Substitutions in a minibinder against a Caudoviricetes DNA ligase

The target was a DNA ligase from unclassified Caudoviricetes, possibly just one domain of it.

Target sequence: MAQRTLFSRPSGPKVSKPIKRRPKVQLDREVLELINRRQRQILVHSNLYYRQNVNLITDAQYDRWSHQLYDLIQDHPKEFRKSAWYEAFRTFDGNTGMGLPYTDPWVEGTATHLLKISGGQPT

Starting binder: MSKRLEELEEELEDMVDWGNTPEELVEWADWLIEKFPELKDEVLEVYRALFKYVLTEDDPKGYPRYGKRIVREVIERARKRQ

Backbone model:
């Protein structure tokens, strides 16, 4: 769950300096971070594709990320269980984002912001 | 302004070091805009580049080098305008 103060509220309450965090060492944190990154990327680009009819990455890149995430989930179940979108990806088969929760308010807000700062053009 | 720009550069380097998700980048950018309202455009330029990178780029290990380059480029341009 995230608040988007920069693009959802032009003037708001005073903000404080972000906390510098160190990951816990019990899990392979690089793997967990990669799982989380691919989950966010797949969800955001699924929203752009299915809801907004745009592509900011190629189909090939989306497919490679989908296959990679599937492999990461199978190879690293401890890290996957701690990932941000564990429930959404439990039944993910690596082939399509159609059943994923790409309409989640965070996903749609993030995708819309990405589209805006990208000028509607693929990078 | 030169001193404020040096302070911003240091904080932008912290943003790169500690902000690597969309949510973290928003938090850093909001805080930096509050602290350096006269340099808002510089903050936003760095923020947008990093936000786009974390959502569109394949390799997370390239982020520190990319982020340092973006900060340097933005700060050098701002320095020339002084």
């Amino acid at each position: 769950m995230a608040q988007r103060t920069l693009f959802s509220r032009p003037s708001g309450p005073k903000v404080s300096k972000p906390i510098k965090r160190r990951p816990k060492v019990q899990l392979d944190r690089e793997v967990l971070e990669l799982i989380n990154r691919r989950q966010r990327q797949i969800l955001v680009h699924s929203n752009l594709y299915y809801r907004q009819n745009v592509n900011l990455i190629t189909d090939a890149q989306y497919d490679r990320w989908s296959h990679q995430l599937y492999d990461l989930i199978q190879d690293h179940p401890k890290e996957f269980r701690k990932s941000a979108w564990y429930e959404a990806f439990r039944t993910f088969d690596g082939n399509t984002g159609m059943g994923l929760p790409y309409t989640d308010p965070w996903v749609e807000g993030t995708a819309t912001h990405l589209l805006k700062i990208s000028g509607g053009q693929p990078t | 302004m030169s001193k404020r720009l040096e302070e911003l550069e240091e904080e932008l380097e912290d943003m790169v070091d500690w902000g690597n998700t969309p949510e973290e980048l928003v938090e850093w950018a909001d805080w930096l805009i509050e602290k350096f309202p006269e340099l808002k455009d510089e903050v936003l330029e760095v923020y947008r580049a990093l936000f786009k990178y974390v959502l569109t780029e394949d390799d997370p290990k390239g982020y520190p080098r990319y982020g340092k380059r973006i900060v340097r480029e933005v700060i050098e341009r701002a320095r020339k305008r002084q």

All the structures and effects below were computed with a structural model, so they are plausible predictions that no experiment has checked.

1. The first round tried E27K, at a glutamate in the binder's second helix that only grazed target P18. Predicted binding was essentially unchanged, and the starting design remained the parent. Lysine grazed the same proline, which suggests that charge mattered little at this peripheral spot.

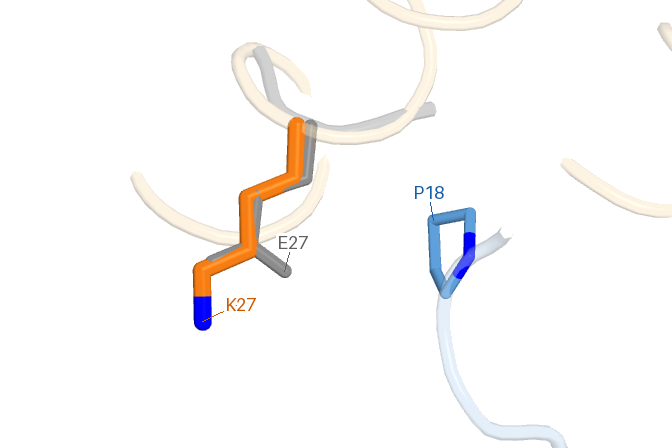
Binder E27K near target P18, with the old side chain in gray, the new one in orange and target residues in blue. Each close-up shows one of several predicted models, with close polar atoms joined by dashes; some don't hold up in repeat predictions, and the text doesn't count them.

2. E24D shortened another helix 2 glutamate, one that brushed target R21. The predicted effect was neutral, so the parent stayed. Aspartate had no consistent partner, while binder P60 picked up target L34. There was probably little to lose from so faint a contact.

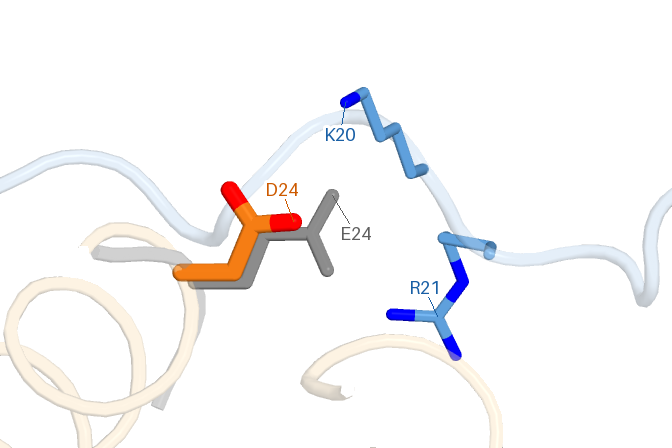
Binder E24D with target K20 and R21.

3. In helix 2, binder D30 hydrogen-bonded to target T5 and rested against V15, and D30E lengthened it by one carbon. The modelled interaction held level, and the substitution was not kept. The glutamate formed a salt bridge with target R9 instead, and binder E34 took over the V15 contact, apparently an even trade.

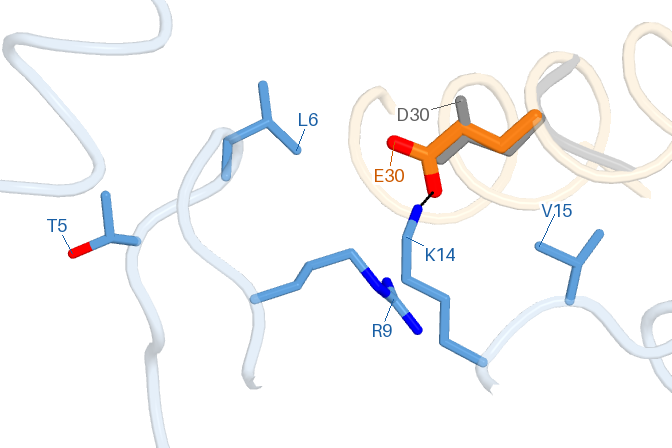
Binder D30E among target T5, L6, R9, K14 and V15.

4. W28Y put a smaller aromatic ring in helix 2, where tryptophan lay against target K17 and P18. It was predicted to improve binding and became the parent. Tyrosine made no lasting target contact in this model, binder D14 lost its salt bridge to target K20, and binder W18 left target R21. These losses do not explain the gain.

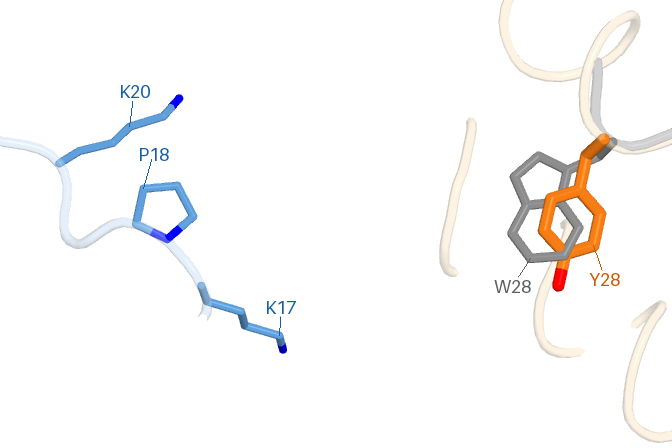
Binder W28Y beside target K17, P18 and K20.

5. T21E placed a negative charge on a binder loop residue that leaned on target R40. The predicted effect was negative, and the parent was retained. Glutamate kept the packing and even added a salt bridge to R40, so the contacts offer no clear reason. An extra charge pair need not repay the cost of desolvating and ordering a flexible side chain.

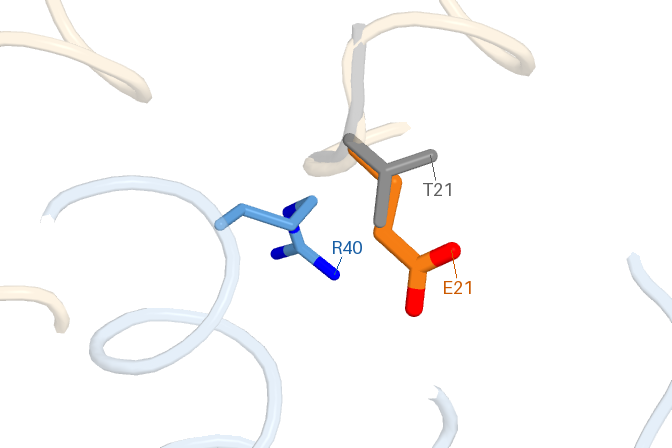
Binder T21E at target R40, with the old binder laid onto the new pose.

6. D58N removed the charge from a binder loop aspartate that held target R38 by a salt bridge and a backbone hydrogen bond, and also hydrogen-bonded to target W65. Predicted binding hardly moved, and aspartate stayed. Asparagine kept the backbone bond and hydrogen-bonded to both partners, implying that a small polar group could stand in for the charge.

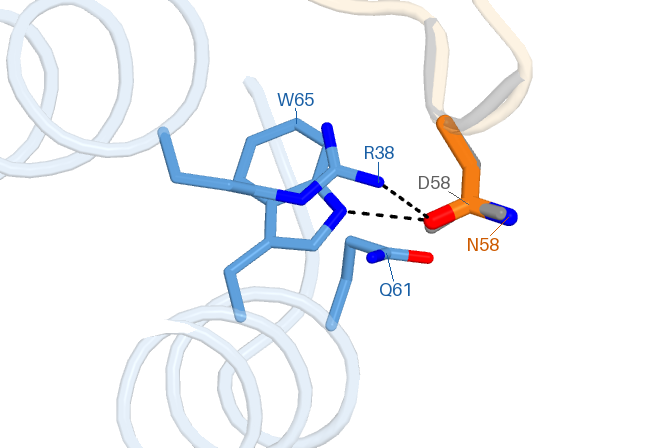
Binder D58N with target R38, Q61 and W65.

7. Binder F51, in helix 3, nestled among target T110, H113, L114 and I117, and F51N exchanged its ring for a short amide. The modelled interaction got far weaker, and the variant was dropped. It could no longer be placed reliably on the target, probably because asparagine could not cover this largely hydrophobic helix face.

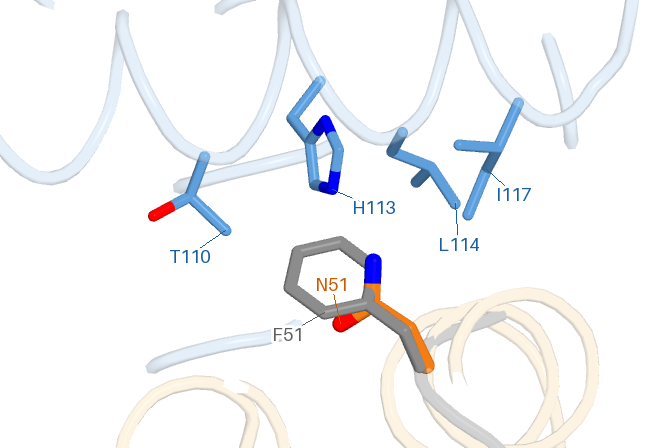
Binder F51N laid onto the earlier design's pose, with target T110, H113, L114 and I117.

8. D58P returned to the loop aspartate that bonded to target R38 and W65. This substitution was predicted to impair binding severely and was discarded. Proline kept a backbone hydrogen bond to R38 and touched W65, but offered neither a polar side chain. Since asparagine had been tolerated, lost hydrogen bonds or a constrained loop were likelier causes than lost charge.

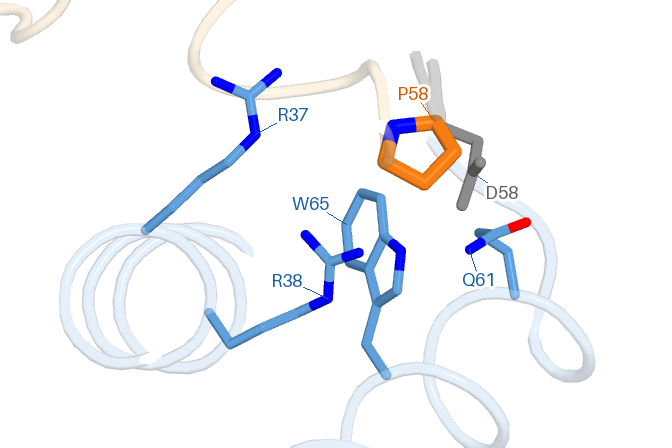
Binder D58P with target R37, R38, Q61 and W65.

9. L55T altered a helix 3 leucine that sat against target T110 and L114 and made a backbone hydrogen bond to H45. Predicted binding was much weaker, so leucine stayed. No dependable bound arrangement emerged. Threonine is shorter, more polar and less comfortable in a helix, and it probably could not replace the leucine's packing.

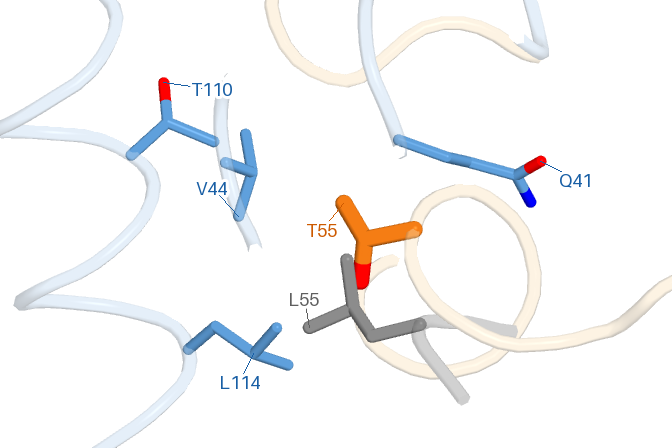
Binder L55T near target Q41, V44, T110 and L114.

10. E57F introduced an aromatic ring at a binder loop position that made backbone hydrogen bonds to target R37 and Q41. The modelled interaction got weaker, and the parent stood. Both bonds survived and binder D58 gained a salt bridge to target R64, but binder T56 lost target L114. The ring found no packing of its own, and its bulk may have disturbed its neighbours.

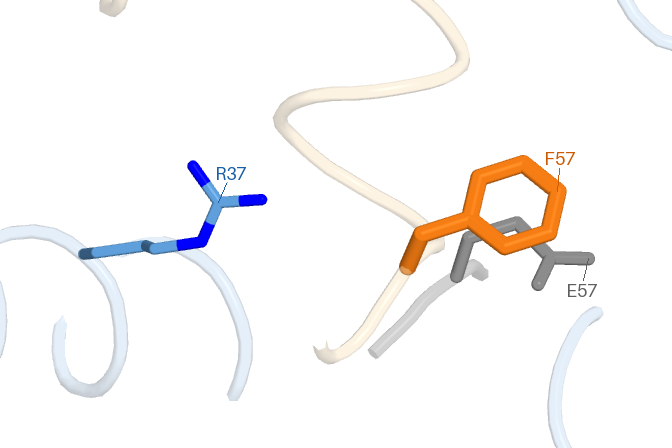
Binder E57F beside target R37.

11. R48V/T56S changed two helix 3 residues: R48 touched target I117, while T56 touched target L114 and made a backbone hydrogen bond to Q61. The pair had a negative predicted effect and was not carried forward. Valine still reached I117, serine only skimmed its surroundings, and binder K52 shifted from target L114 to I117. Thinner packing around L114 may have been responsible, though neither substitution was tested alone.

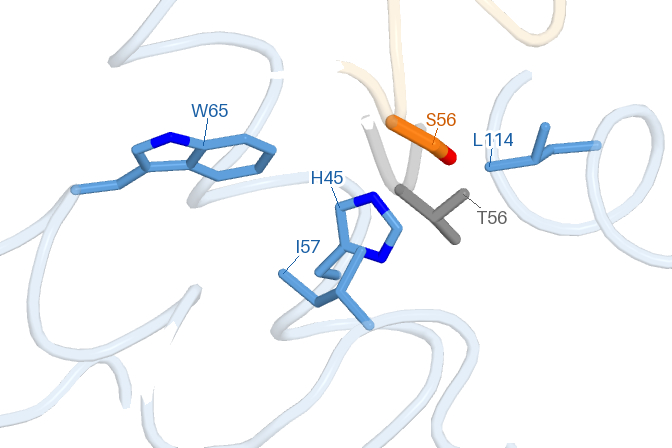
Binder T56S with target H45, I57, W65 and L114.

12. V54W enlarged a helix 3 residue whose contact was a backbone hydrogen bond to target Q41. It was predicted to impair binding and was set aside. The new residue lay against target R37 and R40 and added a backbone bond to R37. However, binder T21 and P22 lost R40, and binder E23 swapped its hydrogen bond to target W106 for a salt bridge with R40. The ring seemed to win its contacts at the expense of existing ones.

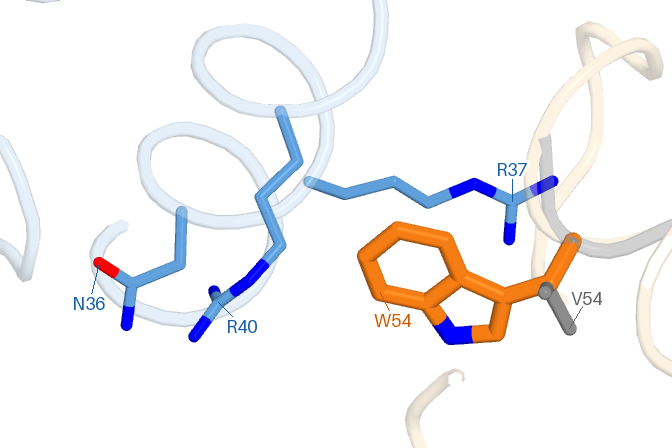
Binder V54W with target N36, R37 and R40, the old binder laid onto the new pose.

13. E57G removed the side chain from the loop residue with backbone bonds to target R37 and Q41. Predicted binding was stronger, making this the new parent. Both bonds persisted, and binder E24, E34 and D58 gained contacts with target K20, K14 and R64, respectively. Together with E57F, this suggested that the loop benefited from less bulk or more backbone freedom.

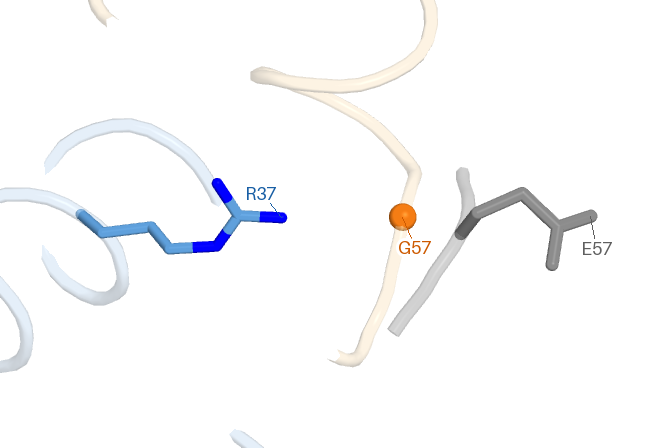
Binder E57G beside target R37.

14. E11S/W31Y replaced a helix 1 glutamate salt-bridged to target K17 and a helix 2 tryptophan resting on target K17 and P18. The modelled interaction got stronger, and both substitutions were carried forward. Serine had no regular partner, whereas tyrosine ran along target V15, S16, K17 and P18. Binder E34 moved from target K14 to V15, and binder D58 lost target R64. A better fit along the target loop is plausible, but the credit cannot be assigned to either substitution.

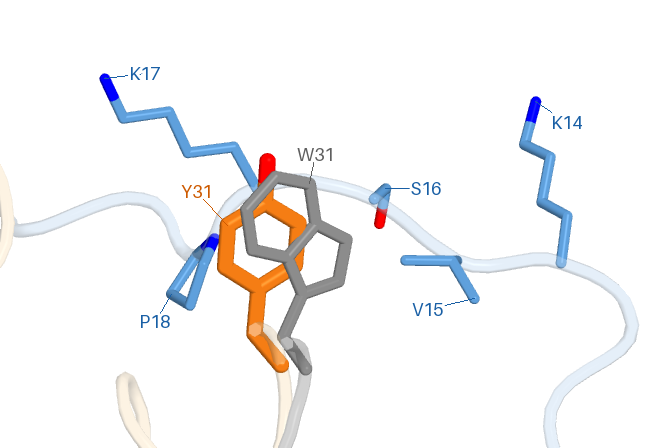
Binder W31Y along target K14 through P18.

15. At the start of helix 2, P22A replaced a proline that contacted target R40 and W106. Predicted binding was weaker, so proline stayed. Alanine merely brushed target T110. Binder D58 regained target R64, but binder D14 lost its salt bridge to target K17, and binder W18 lost contacts with target I19 and K20. Proline may have supplied both packing and the rigidity to position the neighbouring helix.

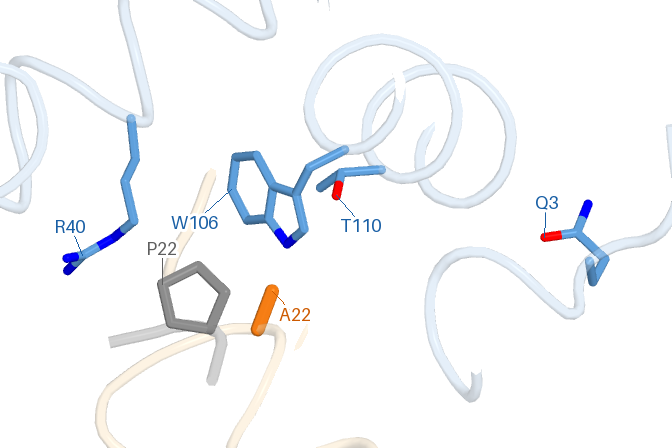
Binder P22A with target Q3, R40, W106 and T110.

16. Y28F took the hydroxyl off the helix 2 tyrosine, which in this parent lay against target K17 and P18. The predicted effect was about neutral, and tyrosine was retained. Phenylalanine made no persistent contact, binder W18 let go of target I19 and K20, and binder K52 reached target S118. Neither the hydroxyl nor those W18 contacts appeared essential.

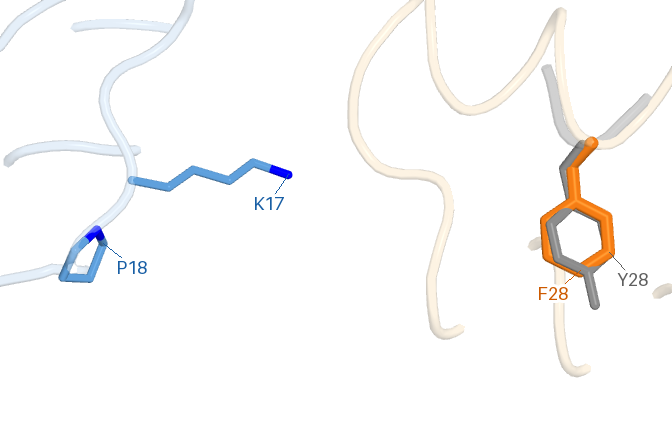
Binder Y28F beside target K17 and P18.

17. T21W/D58M changed two binder loops: T21 touched target R40, and D58 made polar bonds to target R38, Q61 and W65. The predicted effect was strongly negative, and the pair was rejected. Tryptophan spread over target E33, N36, R37 and R40, but methionine only rested on Q61. Binder E24 and E34 also lost their contacts with target K20 and V15. Losing the polar network at position 58 would fit the earlier rounds, although T21W may have contributed.

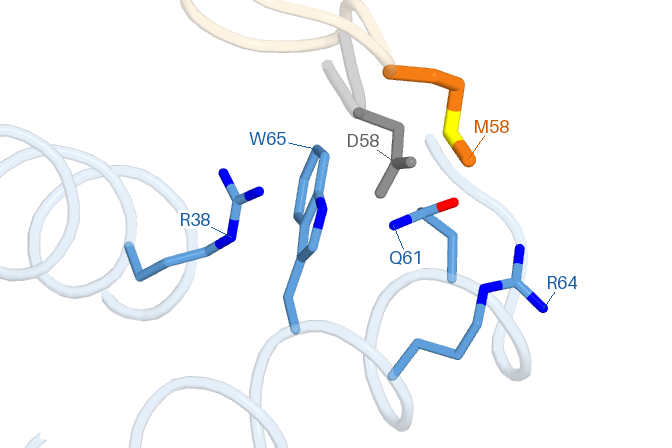
Binder D58M with target R38, Q61, R64 and W65.

18. Y31F/L55G altered the helix 2 tyrosine lying along target V15 through P18 and the helix 3 leucine against target T110 and L114. The modelled interaction got much weaker, leaving the parent in place. Phenylalanine had no stable contact, and glycine kept only the backbone bond to target H45. Binder D14 also lost target K17, and binder W18 lost target P18 and I19. L55T makes the missing leucine a reasonable suspect, but the two effects were not separated.

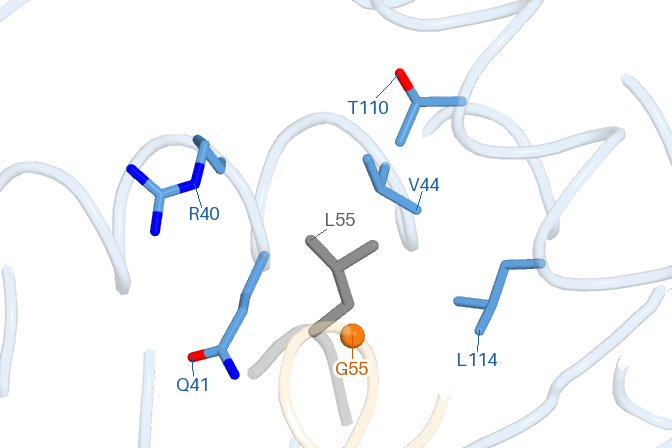
Binder L55G with target R40, Q41, V44, T110 and L114.

The best design came from round 14 and carried E11S/W28Y/W31Y/E57G. Its predicted binding was far stronger than that of the start, and its interface was modelled with confidence.

Final binder: MSKRLEELEESLEDMVDWGNTPEELVEYADYLIEKFPELKDEVLEVYRALFKYVLTGDDPKGYPRYGKRIVREVIERARKRQ

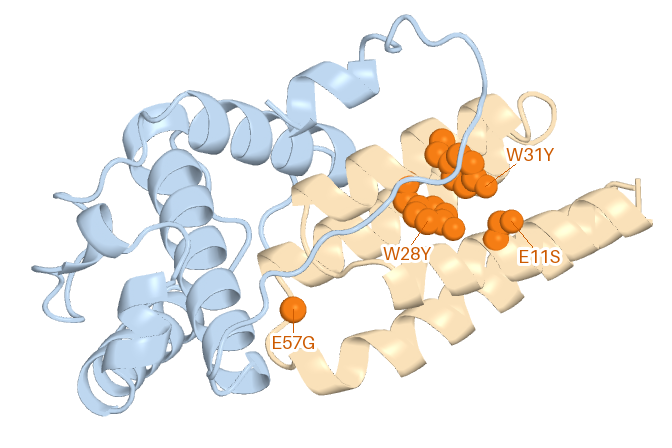
The whole final complex, with the target in pale blue, the binder in pale orange and side chains that differ from the start as orange spheres.

For this target, the predictions favor large hydrophobic side chains at binder positions 51 and 55, here phenylalanine and leucine, against the target helix spanning T110 to I117. In the following binder loop, they favor glycine at 57 and a short hydrogen-bonding residue, aspartate or asparagine, at 58 facing target R38 and W65. Binder P22 suited target R40 and W106. Near target K17 and P18, tyrosine was preferred to tryptophan at binder position 28, with phenylalanine about equal, while Y31 was favored in combination with S11.

The predictions argue against shrinking binder positions 51 or 55, putting proline at 58, trimming 48 and 56 together, or adding aromatic bulk at 54 or 57. Binder positions 24, 27 and 30 tolerated the substitutions tried, and a new salt bridge, as at position 21, was not enough to make a better design.